# An antibody Fv against a RelE family toxin

The target is a RelE family toxin from a type II toxin-antitoxin system of Rhodoluna limnophila. Its site comprises two helical stretches, the loop between them and a short piece of strand.

Target sequence: MPQYTVEYRASAQRALLTELPLKIALAAEAFINGPLRENPQRVGKKLGKEFSRLWSARLATYRIIYEIREEQIVIVVVDVRHRAHVYAARRITG

Starting Fv: VH: QVQLKESGPGLVAPSQSLSITCTVSGLDLEDAVINWVRQPPGKGLEWLGMILDDGYASYNSTLKSRLSISKDNSKSQIFLKMNSLQTIDDARYYCVRLVLSNLFELYWGQGTLVTVSA VL: QAVVTQESALTTSPGETVTLTCRSSTGAVAGLYIANWVQEKPDHLFTGLIGALGRRFPGVPARFSGSLIGDKAALTITGAQTEDEAIYFCALISIGGAVFGGGTKLTVL

Predicted starting complex, target first:
């Protein structure tokens, strides 16, 4: 079964390394490198509006924002942010 | 494959500035999280700082006033600058790639020796 | 800044199990830090061993394992080999930074 390769945009790097509570960063990494890589379309939902190319998966009160590049078999993690801020345009540039 | 190579001055006079270049091959710097670490002779490792994909840098708080980390994506290079060197800054300096997609894996360069002497 | 403490030296024999520990002055490693383990061999050859969640990096022998024991991080070598003679550092990664321990010199006789 093919597994997706995971890449991280700068906003996701900043979230995981400098902003999120450490327990959330760890849980996000485990989820990204497990269920998300195995079936990114099953574990998340497409975002609407101007972000329709992006997906969101749930992690407690946080959301993992990502893009699926099916041709390259790559998941690009764009951000990890609190659910109240999912549609904030400033950090979603995918 | 990704390789990291540090290049520095070798000898530096006290109170002068240090500049070290990390040259990265096999990776676009826009996708790289790079750390600087040093090891004084016969001692342990000290984290100096890191630079993210977008150029945002975070520093060891005890050294922050003397450190600057920057990068040039067109040359695939990351730079460490440290001011006001003293003999306590003798060390082997390393650039170290952090891989988020493999649960914080660290890939080390070979390091470059810096000696501060009059 | 946290002080990260490791045993200064340990001696073991081929085939024995040895456990190296890493603790922080600021509290239990679990919940405060991501613990990584790095091996140093001559001449200044650093190789990552264990990352977050005790995960071995690619190419690291299965005899190496990472865990959290009580308030400490631990590196266990099950069935030590003579080539495992090295200095082992733990790195405790927190928000926006990291702190290394002083290193444990492992001798395999």
């Amino acid at each position: 079964m093919p597994q997706y390769t995971v890449e991280y945009r700068a906003s996701a790097q900043r979230a995981l390394l400098t902003e999120l509570p450490l327990k959330i960063a760890l849980a996000a990494e485990a989820f990204i490198n497990g269920p998300l890589r195995e079936n990114p379309q099953r574990v998340g939902k497409k975002l609407g509006k101007e972000f329709s190319r992006l997906w969101s998966a749930r992690l407690a009160t946080y959301r993992i924002i990502y893009e699926i590049r099916e041709e390259q078999i790559v998941i690009v993690v764009v951000d990890v942010r609190h659910r109240a801020h999912v549609y904030a345009a400033r950090r979603i540039t995918g | 494959q990704v390789q990291l190579k540090e290049s520095g001055p070798g000898l530096v006079a006290p109170s002068q500035s240090l500049s070290i270049t990390c040259t990265v091959s096999g990776l676009d710097l826009e996708d790289a999280v790079i750390n600087w670490v040093r090891q004084p002779p016969g001692k342990g490792l000290e984290w100096l700082g890191m630079i993210l994909d977008d150029g945002y840098a975070s520093y060891n708080s005890t050294l922050k006033s003397r450190l600057s980390i920057s990068k040039d994506n067109s040359k695939s290079q990351i730079f460490l600058k440290m001011n006001s060197l003293q003999t306590i800054d003798d060390a082997r300096y390393y650039c170290v790639r952090l891989v988020l997609s493999n649960l914080f894996e660290l890939y080390w360069g070979q390091g470059t020796l810096v000696t501060v002497s009059a | 800044q946290a002080v990260v403490t490791q045993e200064s030296a340990l001696t073991t024999s081929p085939g024995e199990t040895v456990t190296l520990t890493c603790r922080s002055s600021t509290g239990a490693v679990a919940g405060l830090y991501i613990a990584n383990w790095v091996q140093e061999k001559p001449d200044h050859l650093f190789t990552g061993l264990i990352g977050a969640l005790g995960r071995r990096f690619p190419g690291v022998p299965a005899r190496f394992s990472g865990s959290l024991i009580g308030d400490k991080a631990a590196l266990t070598i099950t069935g030590a080999q003579t080539e495992d003679e090295a200095i082992y550092f733990c790195a405790l990664i927190s928000i926006g930074g990291a702190v290394f321990g002083g290193g444990t010199k492992l001798t395999v006789l």

Every structure and binding effect here is computed, not measured. Numbering runs sequentially along each chain, without an antibody scheme. Binder residues are marked VH or VL, and unmarked residues are the target's. Each design is made from the running best and compared with it, beginning with the starting Fv.

## The CDR-H2 and CDR-L3 contacts

VH Asp54 lies against Ala10 and forms a salt bridge with Arg14, while VL Leu32 grazes Leu22. What does VH Asp54→Trp + VL Leu32→Asp do?

Result: Predicted affinity decreases, and the new side chains cannot be placed reliably. Losing the charge pair is a plausible cause, though either mutation could be responsible.

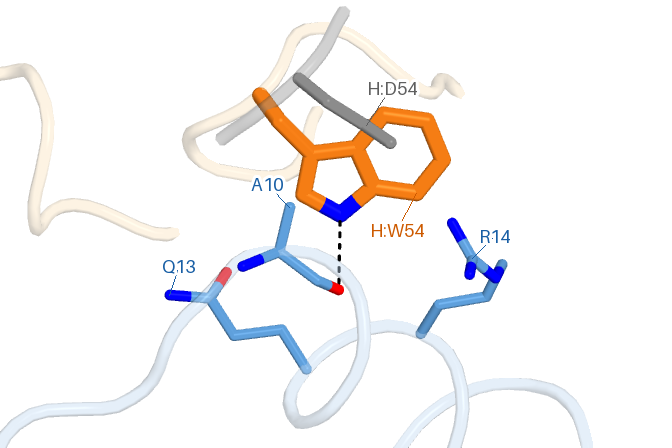
VH Asp54→Trp near Ala10, Gln13 and Arg14, with the old side chain gray, the new one orange and target residues blue. These views use one predicted model apiece and draw its polar contacts as dashes; the text follows the consensus of the predictions, so the two can differ.

VL Ile95 rests on Thr18, and VL Gly96 shares a backbone hydrogen bond with Leu17. How does VL Ile95→Ser + VL Gly96→Ile fare?

Result: It is predicted to bind worse, with uncertain geometry. Serine offers less packing surface, and a branched residue may distort a turn that glycine adopts easily.

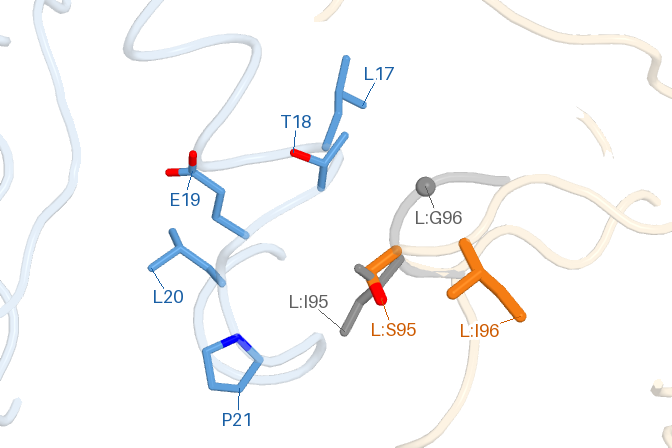
VL Ile95→Ser + VL Gly96→Ile beside the target stretch from Leu17 to Pro21.

VH Asp53 contacts Ala10 and Gln13, its backbone hydrogen bonding to the latter, and VH Phe104 covers Leu17 and Glu29. What follows from VH Asp53→Phe + VH Phe104→Lys?

Result: The predicted effect is negative, and the new contacts are unresolved. Lysine could pair with Glu29 but probably covers Leu17 poorly, while the added ring may crowd CDR-H2.

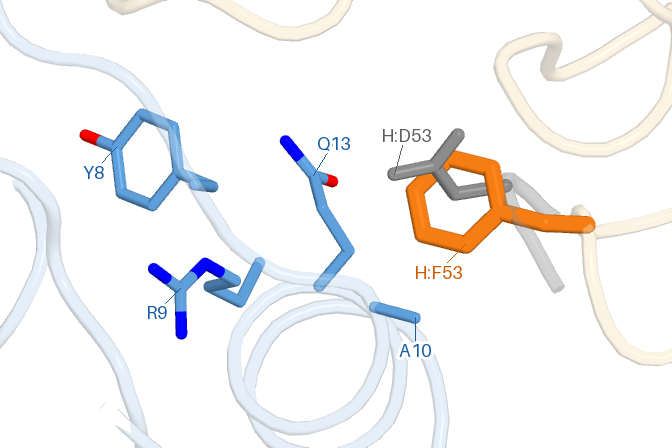
VH Asp53→Phe with Tyr8, Arg9, Ala10 and Gln13.

## Around Leu22

VL Tyr33 only brushes Leu22. Does VL Tyr33→Ser matter?

Result: The mutation is predicted to destabilize the complex, and no dependable arrangement emerges. So faint a contact does not explain the loss; perhaps the ring supports the shape of CDR-L1.

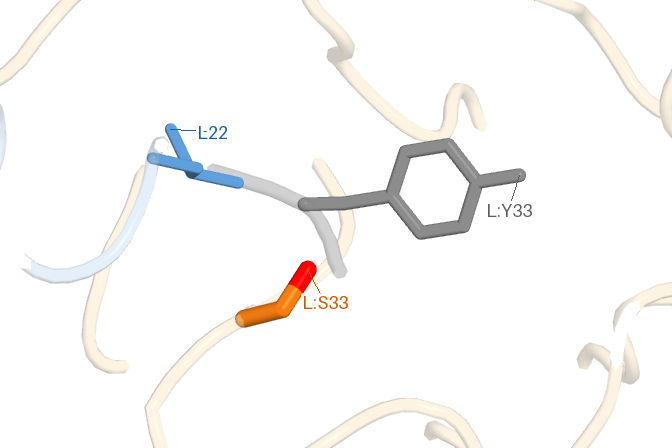
VL Tyr33→Ser beside Leu22.

VL Ser94 is just within reach of Leu17 and Leu22. What happens when VL Ser94→Ala removes its hydroxyl?

Result: Predicted affinity is essentially unchanged, and the mutation is not kept. Alanine still skims Leu17, and the hydroxyl appears to contribute little.

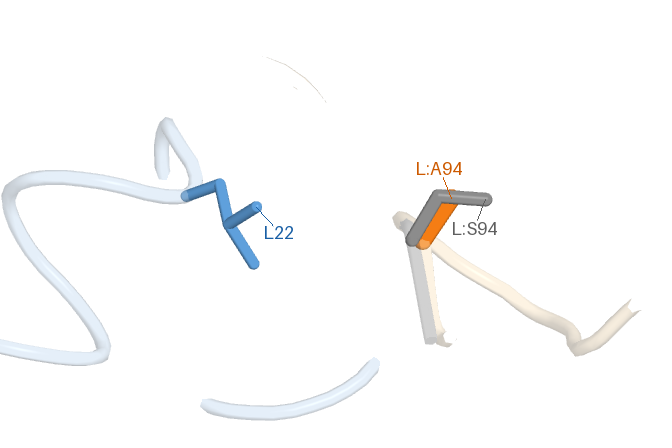
VL Ser94→Ala near Leu22.

## CDR-H3 and its neighbouring loops

VH Ser101 sits against Val6, and VL Gly96 has its backbone bond to Leu17. What should we expect of VH Ser101→Pro + VL Gly96→Asp?

Result: The design is predicted to bind worse, and its placement is unclear. Both mutations restrict backbone freedom, which could strain either loop.

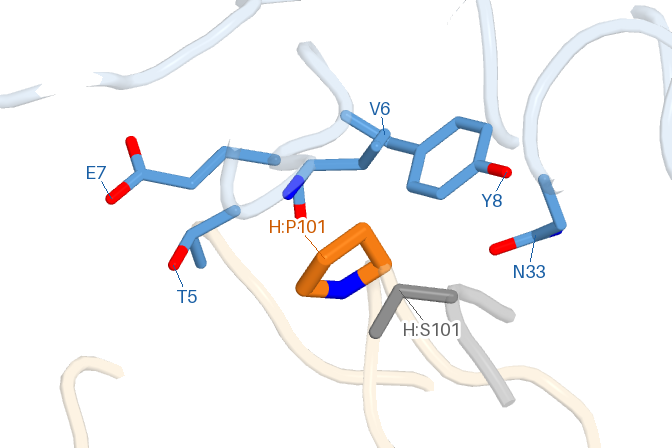
VH Ser101→Pro laid onto the earlier design's pose, with Thr5 to Tyr8 and Asn33.

Consider again VH Phe104, on Leu17 and Glu29, and VL Gly96, bonded to Leu17. Where does VH Phe104→Lys + VL Gly96→Thr lead?

Result: Predicted affinity decreases sharply, leaving no trustworthy view of the contacts. Both original residues hold Leu17, so the pair may loosen the grip on its side chain and backbone together.

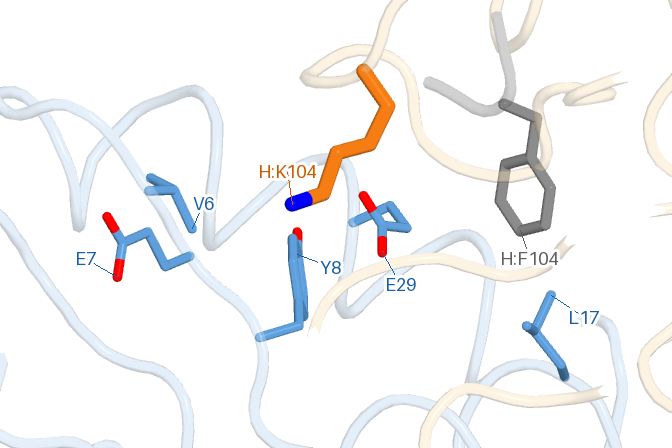
VH Phe104→Lys overlaid on the earlier pose, with Tyr8, Leu17 and Glu29.

VL Ile34 nestles against Leu22 and Leu26. How does this hydrophobic patch receive VL Ile34→Trp?

Result: The predicted effect is negative. The position of the tryptophan is uncertain, but since it too is hydrophobic, size or shape is the likelier problem.

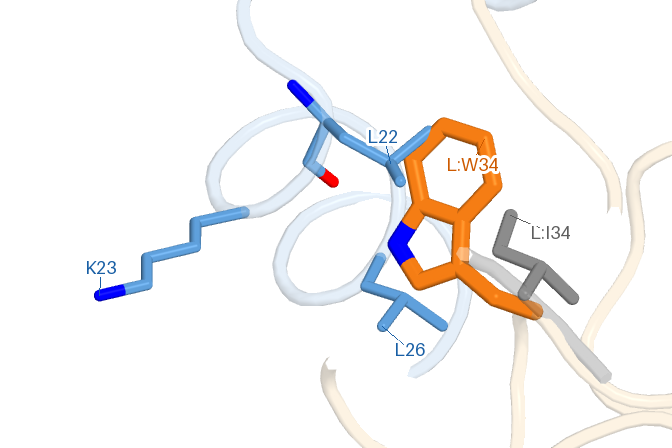
VL Ile34→Trp overlaid on the earlier pose, with Leu22, Lys23 and Leu26.

VH Leu100 lies among Tyr8, Gln13 and Leu17. What does an aromatic ring do here, in VH Leu100→Tyr?

Result: Tyrosine is predicted to destabilize the complex, and its contacts cannot be assigned. A space suited to leucine may not accommodate a longer, flat side chain with a polar tip.

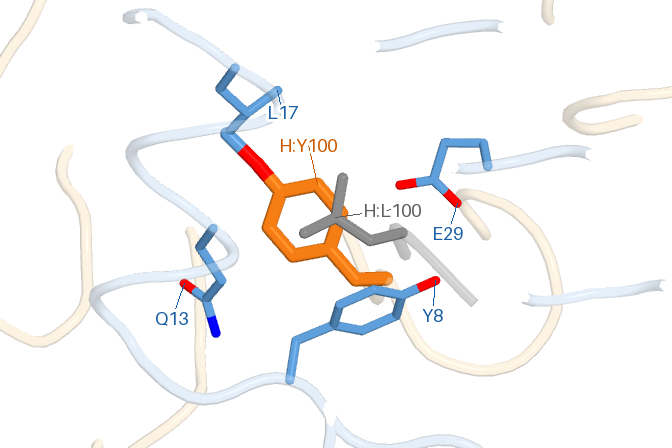
VH Leu100→Tyr among Tyr8, Gln13, Leu17 and Glu29.

VH Asp54 touches Ala10 and pairs with Arg14, while VH Leu103 leans on Glu29. How does VH Asp54→Leu + VH Leu103→Arg compare?

Result: Predicted affinity decreases, with no settled binding geometry. Leucine cannot keep the salt bridge, and any attraction between the new arginine and Glu29 seems not to compensate.

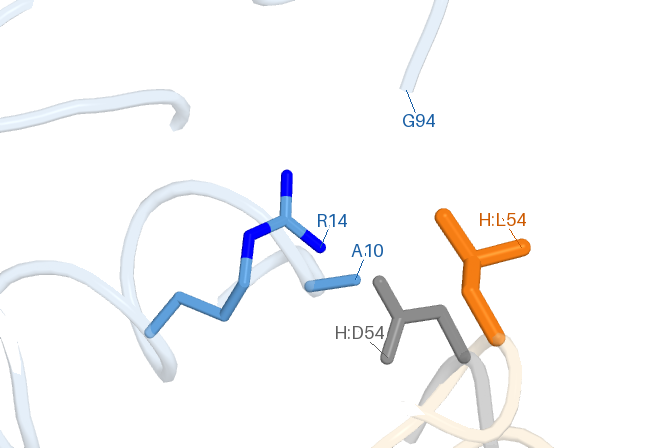
VH Asp54→Leu near Ala10 and Arg14.

Return to VH Ser101 on Val6 and VL Gly96 on the Leu17 backbone. What comes of VH Ser101→Arg + VL Gly96→Leu?

Result: This pair is predicted to bind worse, so the starting Fv remains the running best. Added bulk may crowd either loop, but the model is too uncertain to show it.

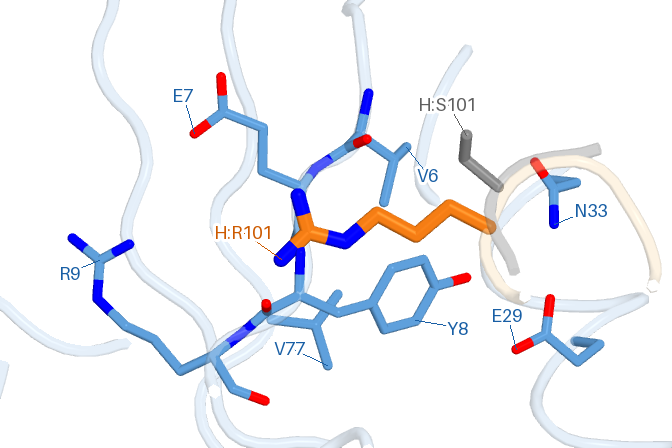
VH Ser101→Arg overlaid on the earlier pose, with Val6 to Arg9, Glu29 and Asn33.

## The rim and the core

VH Asp31 has a glancing contact with Gln13, as VL Ile93 does with Leu22. What is the effect of VH Asp31→Asn + VL Ile93→Leu?

Result: Predicted affinity increases, and both mutations enter the running best. VH Asn31 lightly meets Tyr8 as well as Gln13, and VL Leu93 still grazes Leu22. These marginal contacts hardly explain the gain, though removing a negative charge near Glu7 might help.

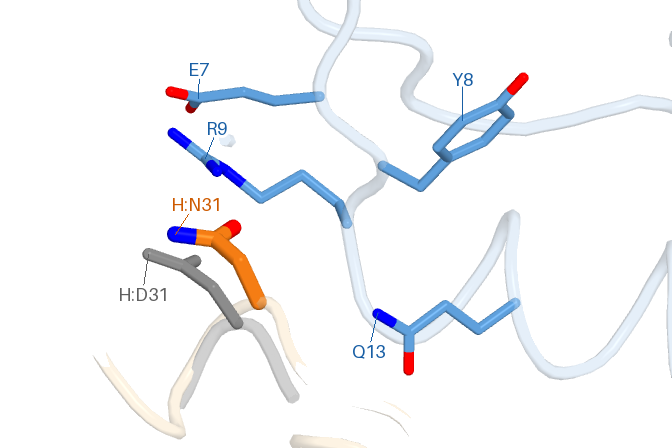
VH Asp31→Asn with Glu7, Tyr8, Arg9 and Gln13.

VH Leu100 and VH Phe104 both cover Leu17, the first also meeting Tyr8 and Gln13, the second Glu29. How does the polar pair VH Leu100→Asn + VH Phe104→Glu do?

Result: The predicted effect is strongly negative, and the pair is dropped. No reliable structure emerges, but Leu17 probably loses its hydrophobic cover, and the new glutamate may repel Glu29.

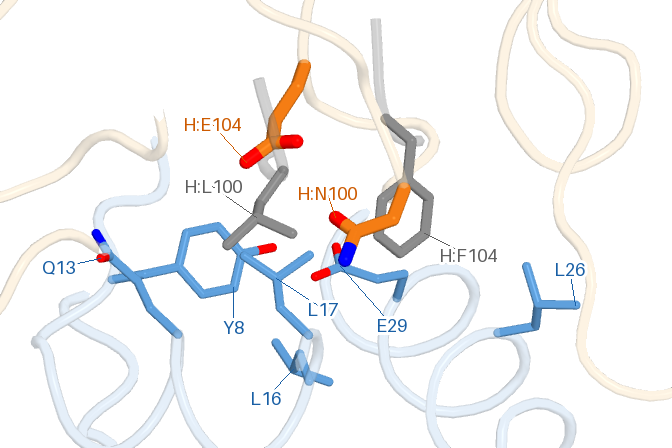
VH Leu100→Asn + VH Phe104→Glu overlaid on the earlier pose, with Tyr8, Gln13, Leu17 and Glu29.

VH Leu103 presses against Glu29, and VL Gly31 scarcely reaches Leu22. What about VH Leu103→Gly + VL Gly31→Glu, which removes one side chain and adds another?

Result: The design is predicted to bind far better and becomes the running best. VL Glu31 forms a salt bridge with Lys23, and the VH Gly103 backbone hydrogen bonds to Glu29. Elsewhere, VH Leu100 gains backbone hydrogen bonds to Tyr8 and Asn33, and VH Asn31 meets Glu7. Glycine may let CDR-H3 settle closer, but its share cannot be separated from that of the salt bridge.

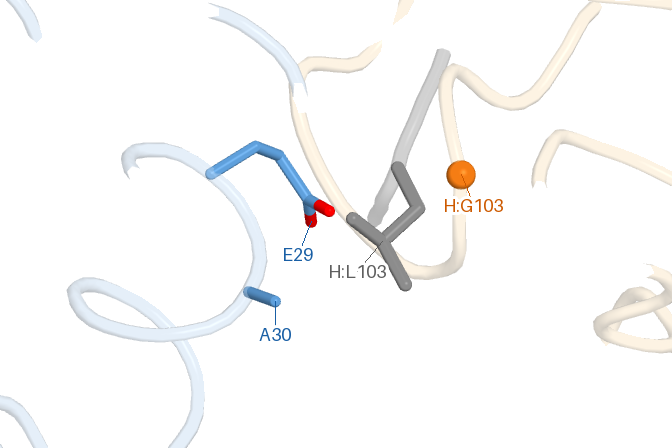
VH Leu103→Gly beside Glu29 and Ala30.

## CDR-H2 and the VL loops

In the running best, VH Asp53 contributes only a backbone hydrogen bond to Gln13. What does VH Asp53→Gly change?

Result: It is predicted to stabilize the complex and is carried forward. The Gln13 bond survives and VH Leu100 now reaches Leu16, although VH Asn31 leaves Glu7 and VH Ser101 loses a backbone hydrogen bond to Glu29. Shedding an unpaired charge, or freeing the backbone, may improve the fit.

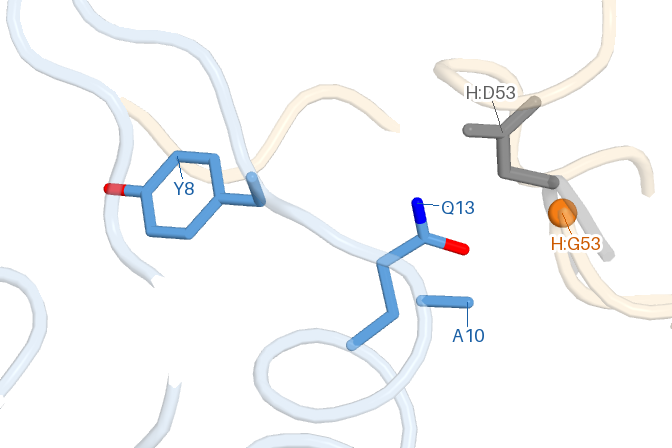
VH Asp53→Gly with Tyr8, Ala10 and Gln13.

VH Asp54 still meets Ala10 and pairs with Arg14, and VL Ile95 still rests on Thr18. How does VH Asp54→Trp + VL Ile95→Asn turn out?

Result: Predicted affinity decreases, and neither mutation is kept. VL Asn95 stays on Thr18 and hydrogen bonds to the backbones of Thr18 and Leu20, while VH Phe104 gains contact with Leu26. The tryptophan lies against Ala10 and Arg14, but the salt bridge is gone, a loss that may outweigh those additions.

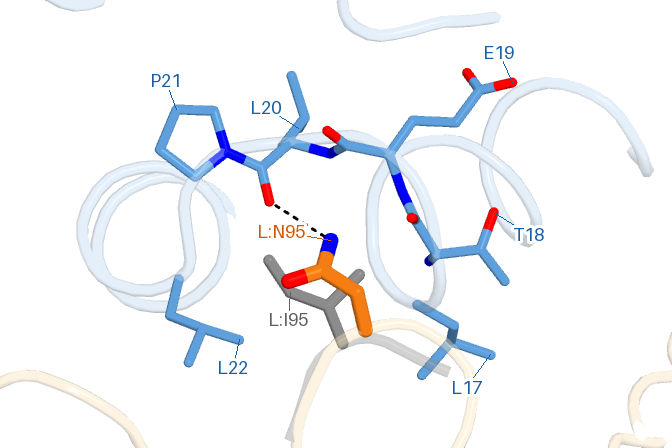
VL Ile95→Asn beside the target stretch from Leu17 to Leu22.

VL Leu32 remains at the fringe of Leu22. Does the charge brought by VL Leu32→Arg make a difference?

Result: The predicted effect is about neutral, so the running best stands. Arginine makes the same faint contact, suggesting a largely exposed position.

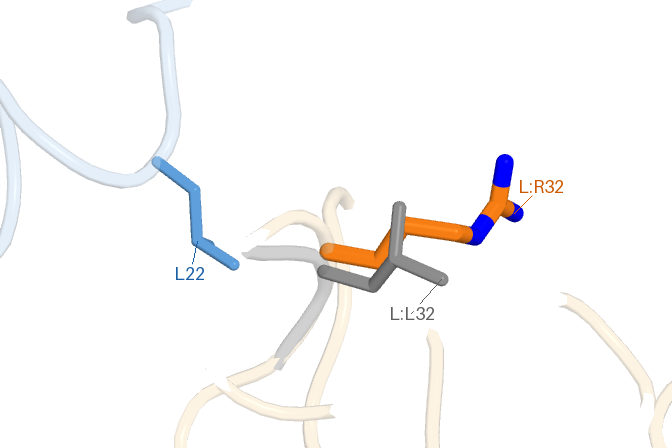
VL Leu32→Arg near Leu22.

## The whole interface

The best design overall carries VH Asp31→Asn + VH Asp53→Gly + VH Leu103→Gly + VL Gly31→Glu + VL Ile93→Leu. It is predicted to bind far better than the starting Fv, and its interface is modelled with confidence.

Final Fv: VH: QVQLKESGPGLVAPSQSLSITCTVSGLDLENAVINWVRQPPGKGLEWLGMILGDGYASYNSTLKSRLSISKDNSKSQIFLKMNSLQTIDDARYYCVRLVLSNGFELYWGQGTLVTVSA VL: QAVVTQESALTTSPGETVTLTCRSSTGAVAELYIANWVQEKPDHLFTGLIGALGRRFPGVPARFSGSLIGDKAALTITGAQTEDEAIYFCALLSIGGAVFGGGTKLTVL

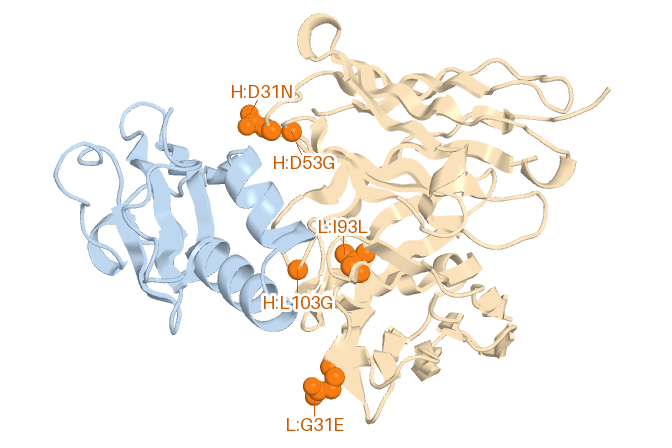
The final complex, with the target pale blue, the binder pale orange and side chains that differ from the start as orange spheres.

The predictions favor a closely fitted hydrophobic core. VH Val33, VH Leu98, VH Leu100 and VH Phe104 surround Leu17, and VL Ile34 covers Leu22 and Leu26. Around this core they favor complementary charges: VH Asp54 with Arg14, VL Glu31 with Lys23 and, in the final model, VL Arg55 with Glu29. Glycine suits VH 53, VH 103 and VL 96, where the backbone itself bonds to Gln13, Glu29 and Leu17, respectively.

The predictions disfavor tyrosine at VH 100, tryptophan at VL 34 and serine in place of VL Tyr33. They also argue against charging VH Phe104 or replacing VH Asp54 or VL Gly96, although that evidence comes only from paired mutations. In these models the target wants snug nonpolar cover for its leucines, partners for its charges and room for the binder's backbone to come close.